Student: A leucine in one of the target's loops lies against three binder residues at once. The target is a DUF3223 domain-containing protein from Betaproteobacteria, and the binder is a nanobody, both numbered sequentially.

Target: MGRAISITLGAHLFKIKYDLIRFIREVVDRYQVGDYLNAEDTRFCMTLFESHSNYPDKLAPGVARIQLLIQEKGSRGFQIHKLDGTSGNISWTDCVNNRE

Starting nanobody: QVQLQESGGGLVQAGGSLRLSCAAAGRGVSRLDMGWFRQAPGKEREFVGTMDSTGRRAYYADSVKGRFIISRDNAKNTVYLQMNSLKPEDTAVYYCAAFAASRVSTEENMYWGQGTQVTVSS

Folding the sequences together gives this model.
Amino acid sequence: MGRAISITLGAHLFKIKYDLIRFIREVVDRYQVGDYLNAEDTRFCMTLFESHSNYPDKLAPGVARIQLLIQEKGSRGFQIHKLDGTSGNISWTDCVNNRE
Amino acid sequence: QVQLQESGGGLVQAGGSLRLSCAAAGRGVSRLDMGWFRQAPGKEREFVGTMDSTGRRAYYADSVKGRFIISRDNAKNTVYLQMNSLKPEDTAVYYCAAFAASRVSTEENMYWGQGTQVTVSS
Repeated sequence: MGRAISITLGAHLFKIKYDLIRFIREVVDRYQVGDYLNAEDTRFCMTLFESHSNYPDKLAPGVARIQLLIQEKGSRGFQIHKLDGTSGNISWTDCVNNRE
Repeated sequence: QVQLQESGGGLVQAGGSLRLSCAAAGRGVSRLDMGWFRQAPGKEREFVGTMDSTGRRAYYADSVKGRFIISRDNAKNTVYLQMNSLKPEDTAVYYCAAFAASRVSTEENMYWGQGTQVTVSS
């Protein structure tokens, strides 16, 4: 059950939080571990990542690609690859929860 | 469409300084992050440093930290690279780049200048 919130991420409007969570899970489910996201899903994720609690520093100095990888606890999540050649995890759950 | 024009390159002795400039023109340039990459002969283009669109947050490659300083004049849409304590290893073509922080930044979707040569002699 989702809260009644209005969230706009790029061209997407979500009327409740649960719809946003479902959409993110659908993005994750389109890929196998190790896959890089396509352009459309990358654009969506970049708008979602603006809500991260450590934005903009979390994405600095810029994101080159987004990859689906296995996280430390075995769940599937996003790895960002940055312009300086470094990479790191980014929590989409943080992005969703930080919108309150 | 964004156009970038670098200037300030040249020949300098090791230990010397140079200041590069990059003037940006086009729609939305005030909202872009801007920065510098470099490419030495036979090597891939490498990150040097960036400055966010506000002019407040700069990020540097480890190889230039403490020697290079990025600054930005948003009234002129111009980013600068002050290069101090130059070493022969800094010899490269320096490229200005502009990109939106809210988008993924690939070489195809970033805006690039034509490059300016910096040569550091020993």

Tutor: That is the target's L83, met by the binder's F47, F99 and S105. The site also includes a loop around P61 and helical residues such as T42 and M46. All structures and binding outcomes here are computational estimates, and none has been measured.

Student: With the starting design as the reference, what do Y59K in CDR2 and R103P in CDR3 do?

Tutor: Predicted affinity decreases sharply, and the variant has no reliable pose. The binder's Y59 hydrogen-bonds to the target's D57 and covers A60 and P61, while R103 only grazes the target. Lysine removes a flat ring and proline constrains the backbone, so either could be responsible.

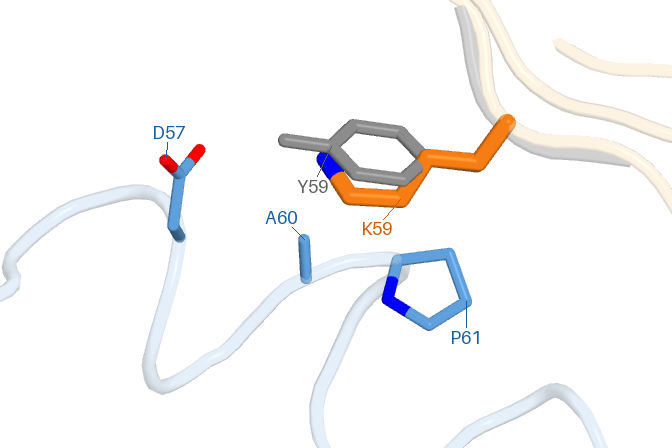
Y59K, overlaid on the reference pose, with the old side chain gray, the new one orange and target D57, A60 and P61 blue. Each close-up shows one of several predicted models, with close polar atoms joined by dashes; the description keeps to bonds found in a majority of the models.

Student: And S102V, R103V and M110V, all in CDR3?

Tutor: The modelled interaction gets much weaker, with no dependable placement. S102 and R103 only brush the target near M46, and M110 has no steady contact, so lost contacts explain little. Three branched valines may change the loop's shape.

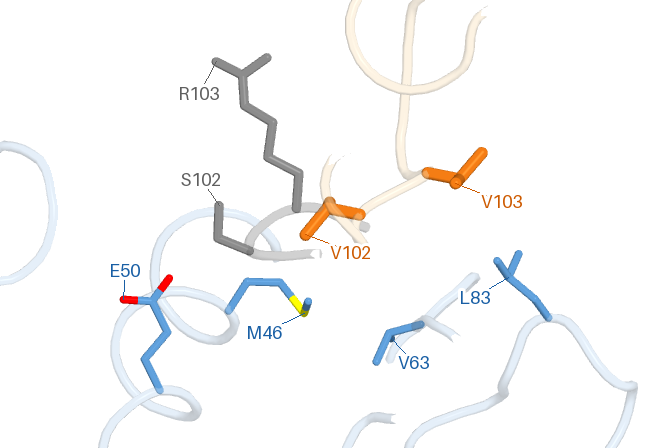
S102V and R103V, overlaid on the reference pose, near target M46, E50, V63 and L83.

Student: What about A101Y with S105T in the same loop?

Tutor: Predicted affinity decreases, and the pose is uncertain. In the reference, A101 hardly reaches the target's M46, while S105 rests on L83 and forms a backbone-to-backbone hydrogen bond with V63. Both edits add bulk, which might crowd the loop.

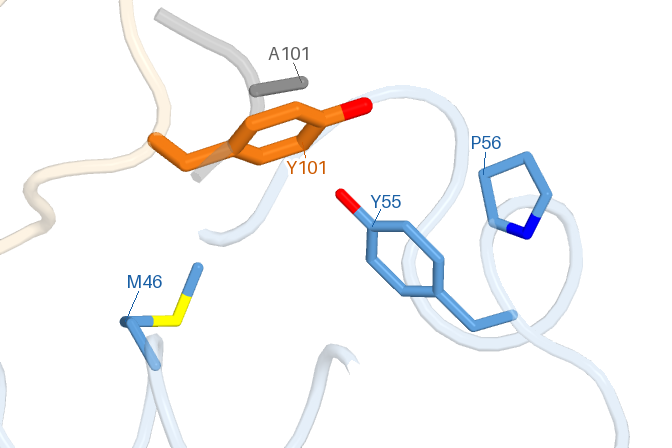
A101Y, overlaid on the reference pose, beside target M46, Y55 and P56.

Student: How do two tryptophans fare, R57W in CDR2 and V104W in CDR3?

Tutor: They bring a large decrease in predicted affinity and no convincing pose. The binder's R57 lies against the target's P56, and V104 fits among T42, V63 and A64. Room for valine need not be room for a double ring, though either edit could be the obstacle.

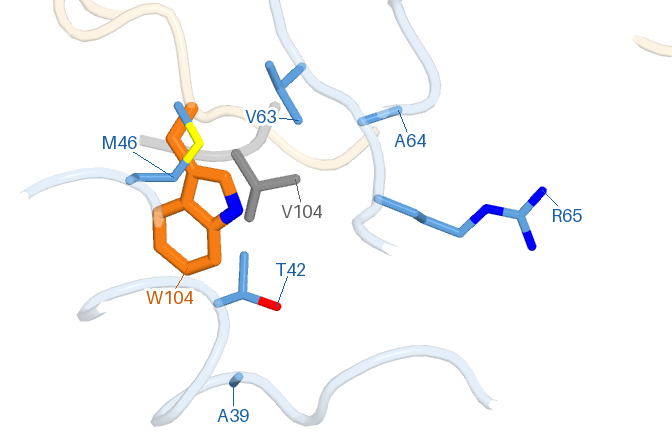
V104W among target residues including T42, M46, V63 and A64.

Student: What happens with A101L and V104P in CDR3?

Tutor: The modelled interaction gets much stronger, and this variant becomes the reference. L101 reaches the target's Y55, P56, L59 and A60, well beyond alanine's range. P104 trades V63 and A64 for the helical R43 and M46, keeping T42. The binder's F37, S102 and S105 gain contacts with L83, E50 and G62 respectively, while R57 leaves P56. Leucine plausibly buries nonpolar surface as proline steadies the loop, but their contributions cannot be separated.

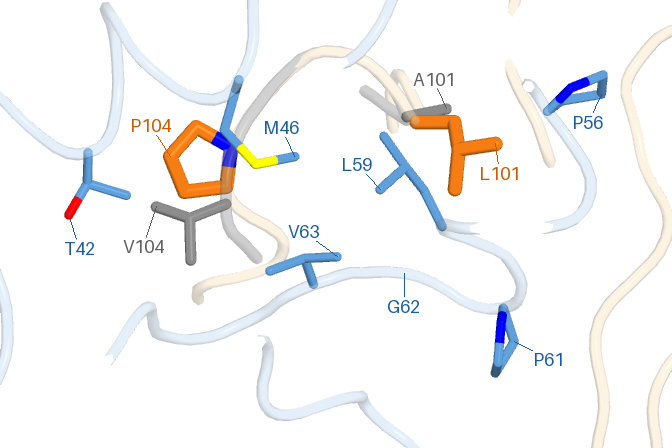
V104P and A101L with target T42, M46, P56, L59 and P61.

Student: What does R103T do alone, in the middle of CDR3?

Tutor: Predicted affinity is essentially unchanged, so the reference stays. The binder's R103 sits near the target's R43, another positive charge. Threonine removes that pairing but only skims M46 and V63, suggesting that neither side chain matters much.

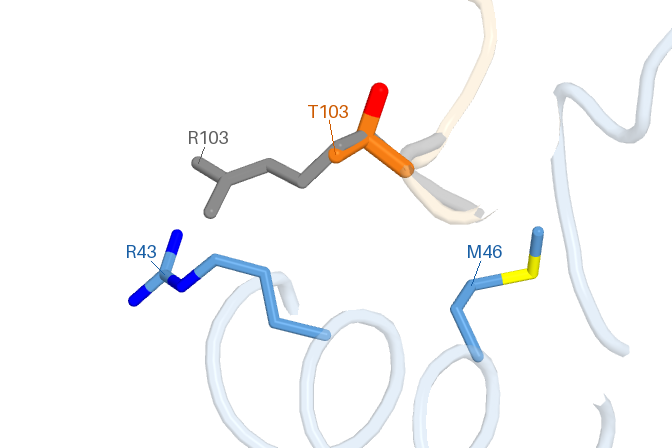
R103T beside target R43 and M46.

Student: And the CDR3 pair F99V and S105H?

Tutor: Predicted affinity decreases steeply, and the binder adopts a different pose. V99 still touches the target's L83, but H105 loses serine's contacts with G62 and L83 and the backbone bond to V63. Histidine may be too big there, although shrinking F99 could also contribute.

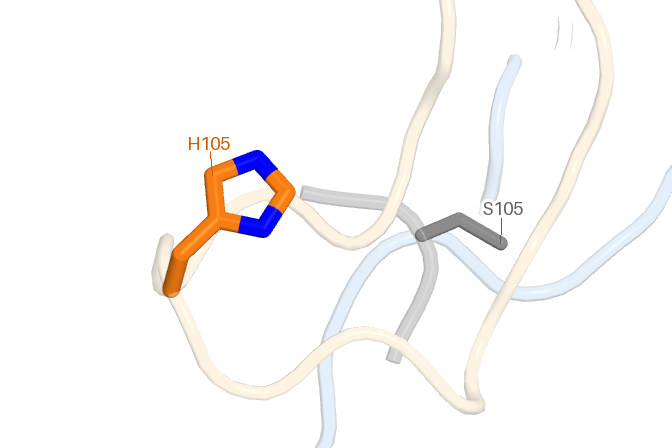
S105H, with the old binder overlaid on the new pose and no target residue close enough to draw.

Student: What comes of Y59F in CDR2?

Tutor: Predicted affinity increases, making this the reference. The ring still covers the target's A60 and P61, but without its hydroxyl it cannot hydrogen-bond to D57. Elsewhere, the binder's M110 gains L83, and L101 loses the target's L59. A polar group pays to shed water, so that bond may have been worth little.

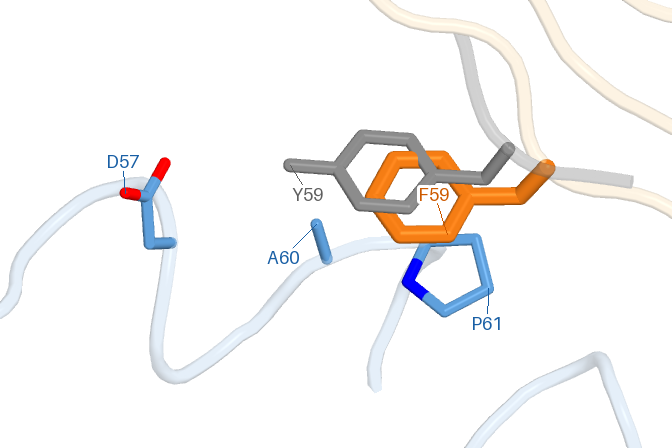
Y59F next to target D57, A60 and P61.

Student: Suppose CDR3 takes two charges, L101E and S105R?

Tutor: The modelled interaction gets far weaker. E101 has no steady contact, whereas leucine lies on the target's P56, A60 and P61. R105 keeps the backbone bond to V63 but loses serine's additional bond to that backbone and its contacts with G62 and L83. The binder's S102 also leaves E50. These largely nonpolar surfaces probably offer charges little in exchange for water.

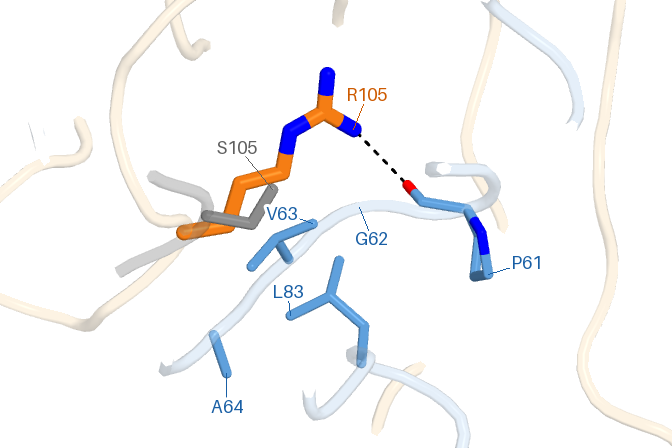
S105R near target P61, G62, V63, A64 and L83.

Student: What about S102N and S105A in that loop?

Tutor: Predicted affinity holds about level, and neither is carried forward. N102 adds a hydrogen bond to the target's E50, and the binder's L101 regains the target's L59. A105 gives up serine's extra bond to V63 but keeps the backbone bond and touches G62 and L83. Gains and losses may cancel, or all be small.

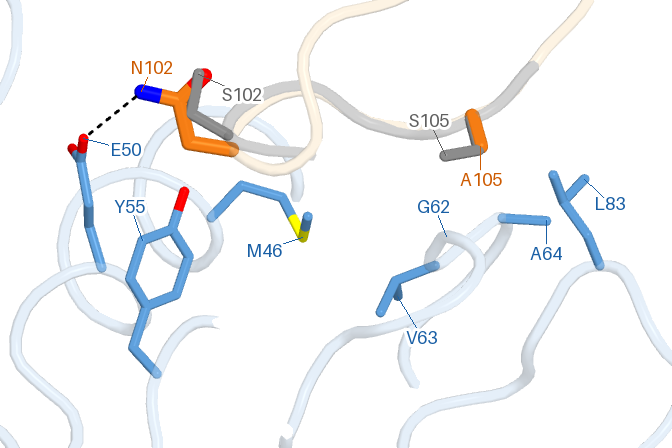
S105A and S102N with target E50, G62, V63 and L83.

Student: And F59Y in CDR2, with S102P and M110L in CDR3?

Tutor: A large drop in predicted affinity follows, without a trustworthy pose. F59Y undoes an earlier gain, but tyrosine there has been compatible with a defined pose. That points toward the other edits: proline may distort the backbone beside the target's E50, or leucine may fit L83 less well than flexible methionine.

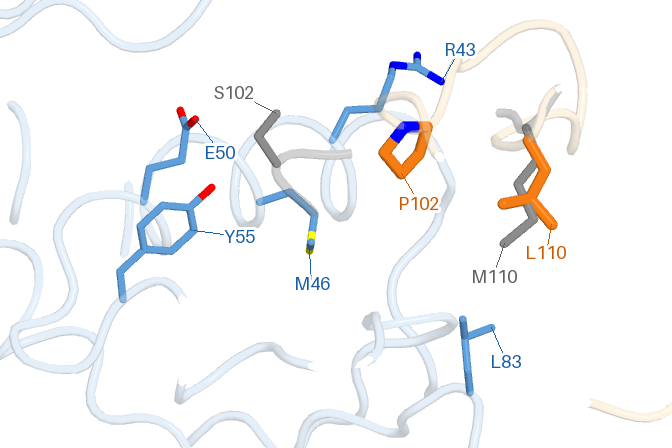
S102P and M110L, overlaid on the reference pose, near target M46, E50, Y55 and L83.

Student: What does CDR3's S105F do by itself?

Tutor: It makes the modelled interaction much weaker. F105 keeps the backbone bond to the target's V63 and touches A64 and L83, but loses G62 and serine's extra bond. The binder's F37 and M110 both come off L83. L101 gains the target's L59 and S102 bonds to E50, evidently without compensating. The ring seems to push its neighbours away from L83.

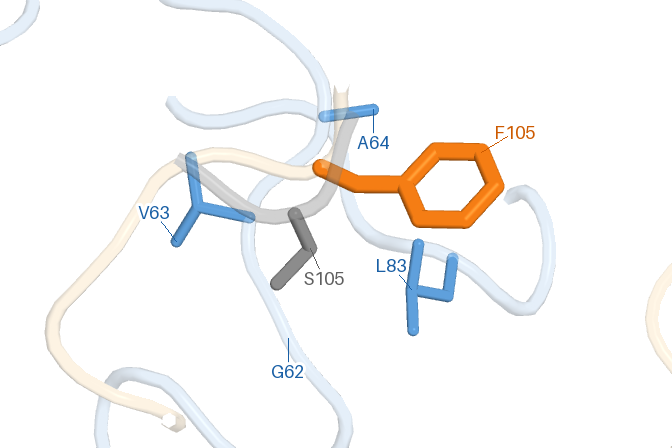
S105F against target G62, V63, A64 and L83.

Student: How does F99Y combine with S102N and S105A in CDR3?

Tutor: Predicted affinity increases, and all three enter the reference. Y99 stays on the target's L83 and adds a hydrogen bond to the backbone of P61. N102 and A105 behave as before, while the binder's T50 gains P61 and L101 gains the target's Y55 and L59. Since the pair alone is neutral, F99Y makes the difference in this setting, probably because its hydroxyl finds a well-placed partner.

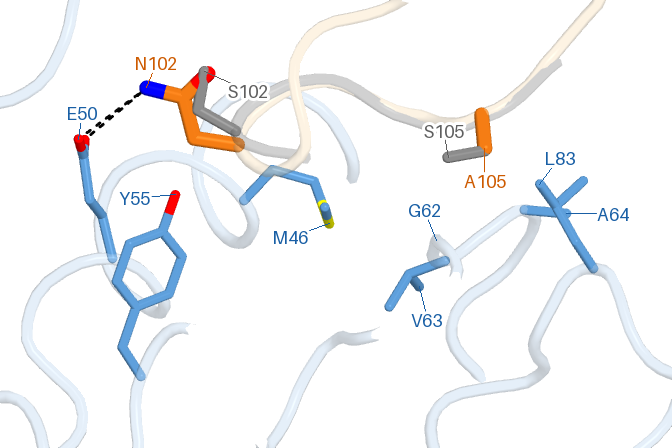
S105A and S102N in the variant carrying F99Y, with target E50, G62, V63 and L83.

Student: What follows from N102P, P104G and A105P, close together in CDR3?

Tutor: Predicted affinity decreases greatly, and no credible pose emerges. The edits remove the amide that bonds to the target's E50 and the ring that rests on T42, R43 and M46. Proline at 105 also has no backbone NH to offer V63. Any of these could matter.

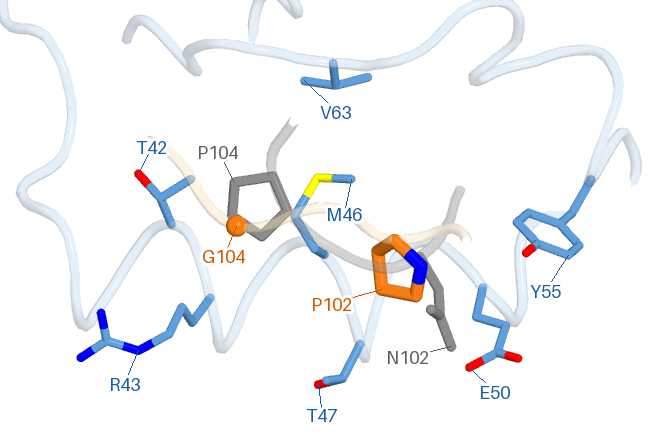
N102P and P104G, overlaid on the reference pose, near target T42, R43, M46 and E50.

Student: And D33F in CDR1, with L101I in CDR3?

Tutor: The modelled interaction gets stronger, so both join the reference. The binder's D33 scarcely meets the target's P61, whereas F33 covers A60 and P61. I101 keeps the target's Y55 and L59 but drops P56. The binder's N102 gains Y55, and T106 loses A64. Replacing a charge with a ring beside nonpolar residues is a plausible cause, though neither edit is isolated.

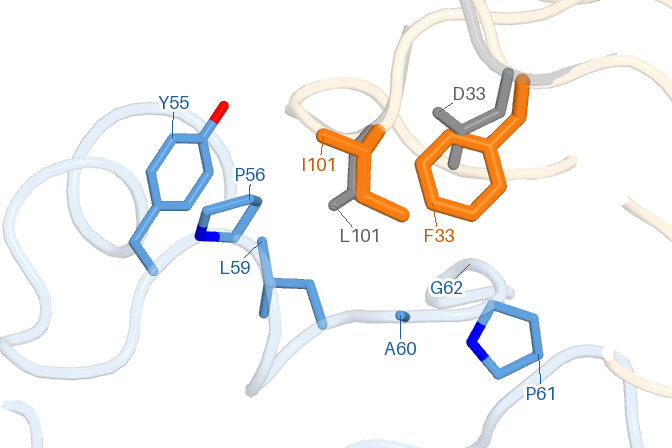
L101I and D33F with target Y55, P56, L59, A60 and P61.

Student: What about F33V and I101Y at those same positions?

Tutor: Predicted affinity decreases, and the reference stands. V33 makes no steady contact. Y101 spreads over the target's Y55, P56, A60, P61 and G62 but leaves L59. The binder's F47 gains P61, while N102 loses Y55. Tyrosine's wider reach apparently cannot replace the previous fit, though either edit may carry the cost.

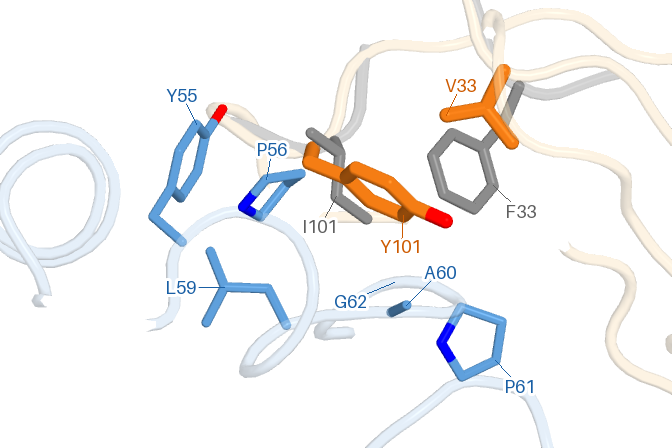
I101Y and F33V with target Y55, P56, L59, A60, P61 and G62.

Student: Which design comes out best overall?

Tutor: The one carrying D33F, Y59F, F99Y, A101I, S102N, V104P and S105A. Its predicted affinity is far above the start's, and its interface is confidently modelled, including a salt bridge from the binder's R57 to the target's D57.

Final nanobody: QVQLQESGGGLVQAGGSLRLSCAAAGRGVSRLFMGWFRQAPGKEREFVGTMDSTGRRAFYADSVKGRFIISRDNAKNTVYLQMNSLKPEDTAVYYCAAYAINRPATEENMYWGQGTQVTVSS

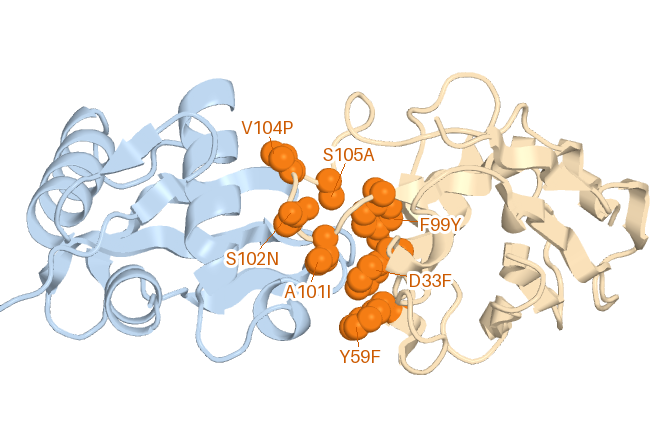
The final complex, with the target pale blue, the binder pale orange and side chains that differ from the start as orange spheres.

Student: So what does this target want from a binder?

Tutor: The predictions favor nonpolar cover over two patches. The binder's F33 and F59 lie on the target's A60 and P61, while F37, F47, Y99 and M110 surround L83, with Y99 also bonding to P61's backbone. They favor leucine or isoleucine at binder position 101, facing the target's Y55 and L59, and proline at 104 against the helix. Position 105 suits serine or alanine, keeping the backbone bond to V63. Serine or asparagine serves at 102 beside E50, and 103 accepts arginine or threonine.

The clearest thing to avoid is bulk at 105. Charge or tyrosine at 101, tryptophan or glycine at 104, and proline at 102, 103 or 105 also accompany weaker predicted binding, but only alongside other edits, so those warnings are less certain.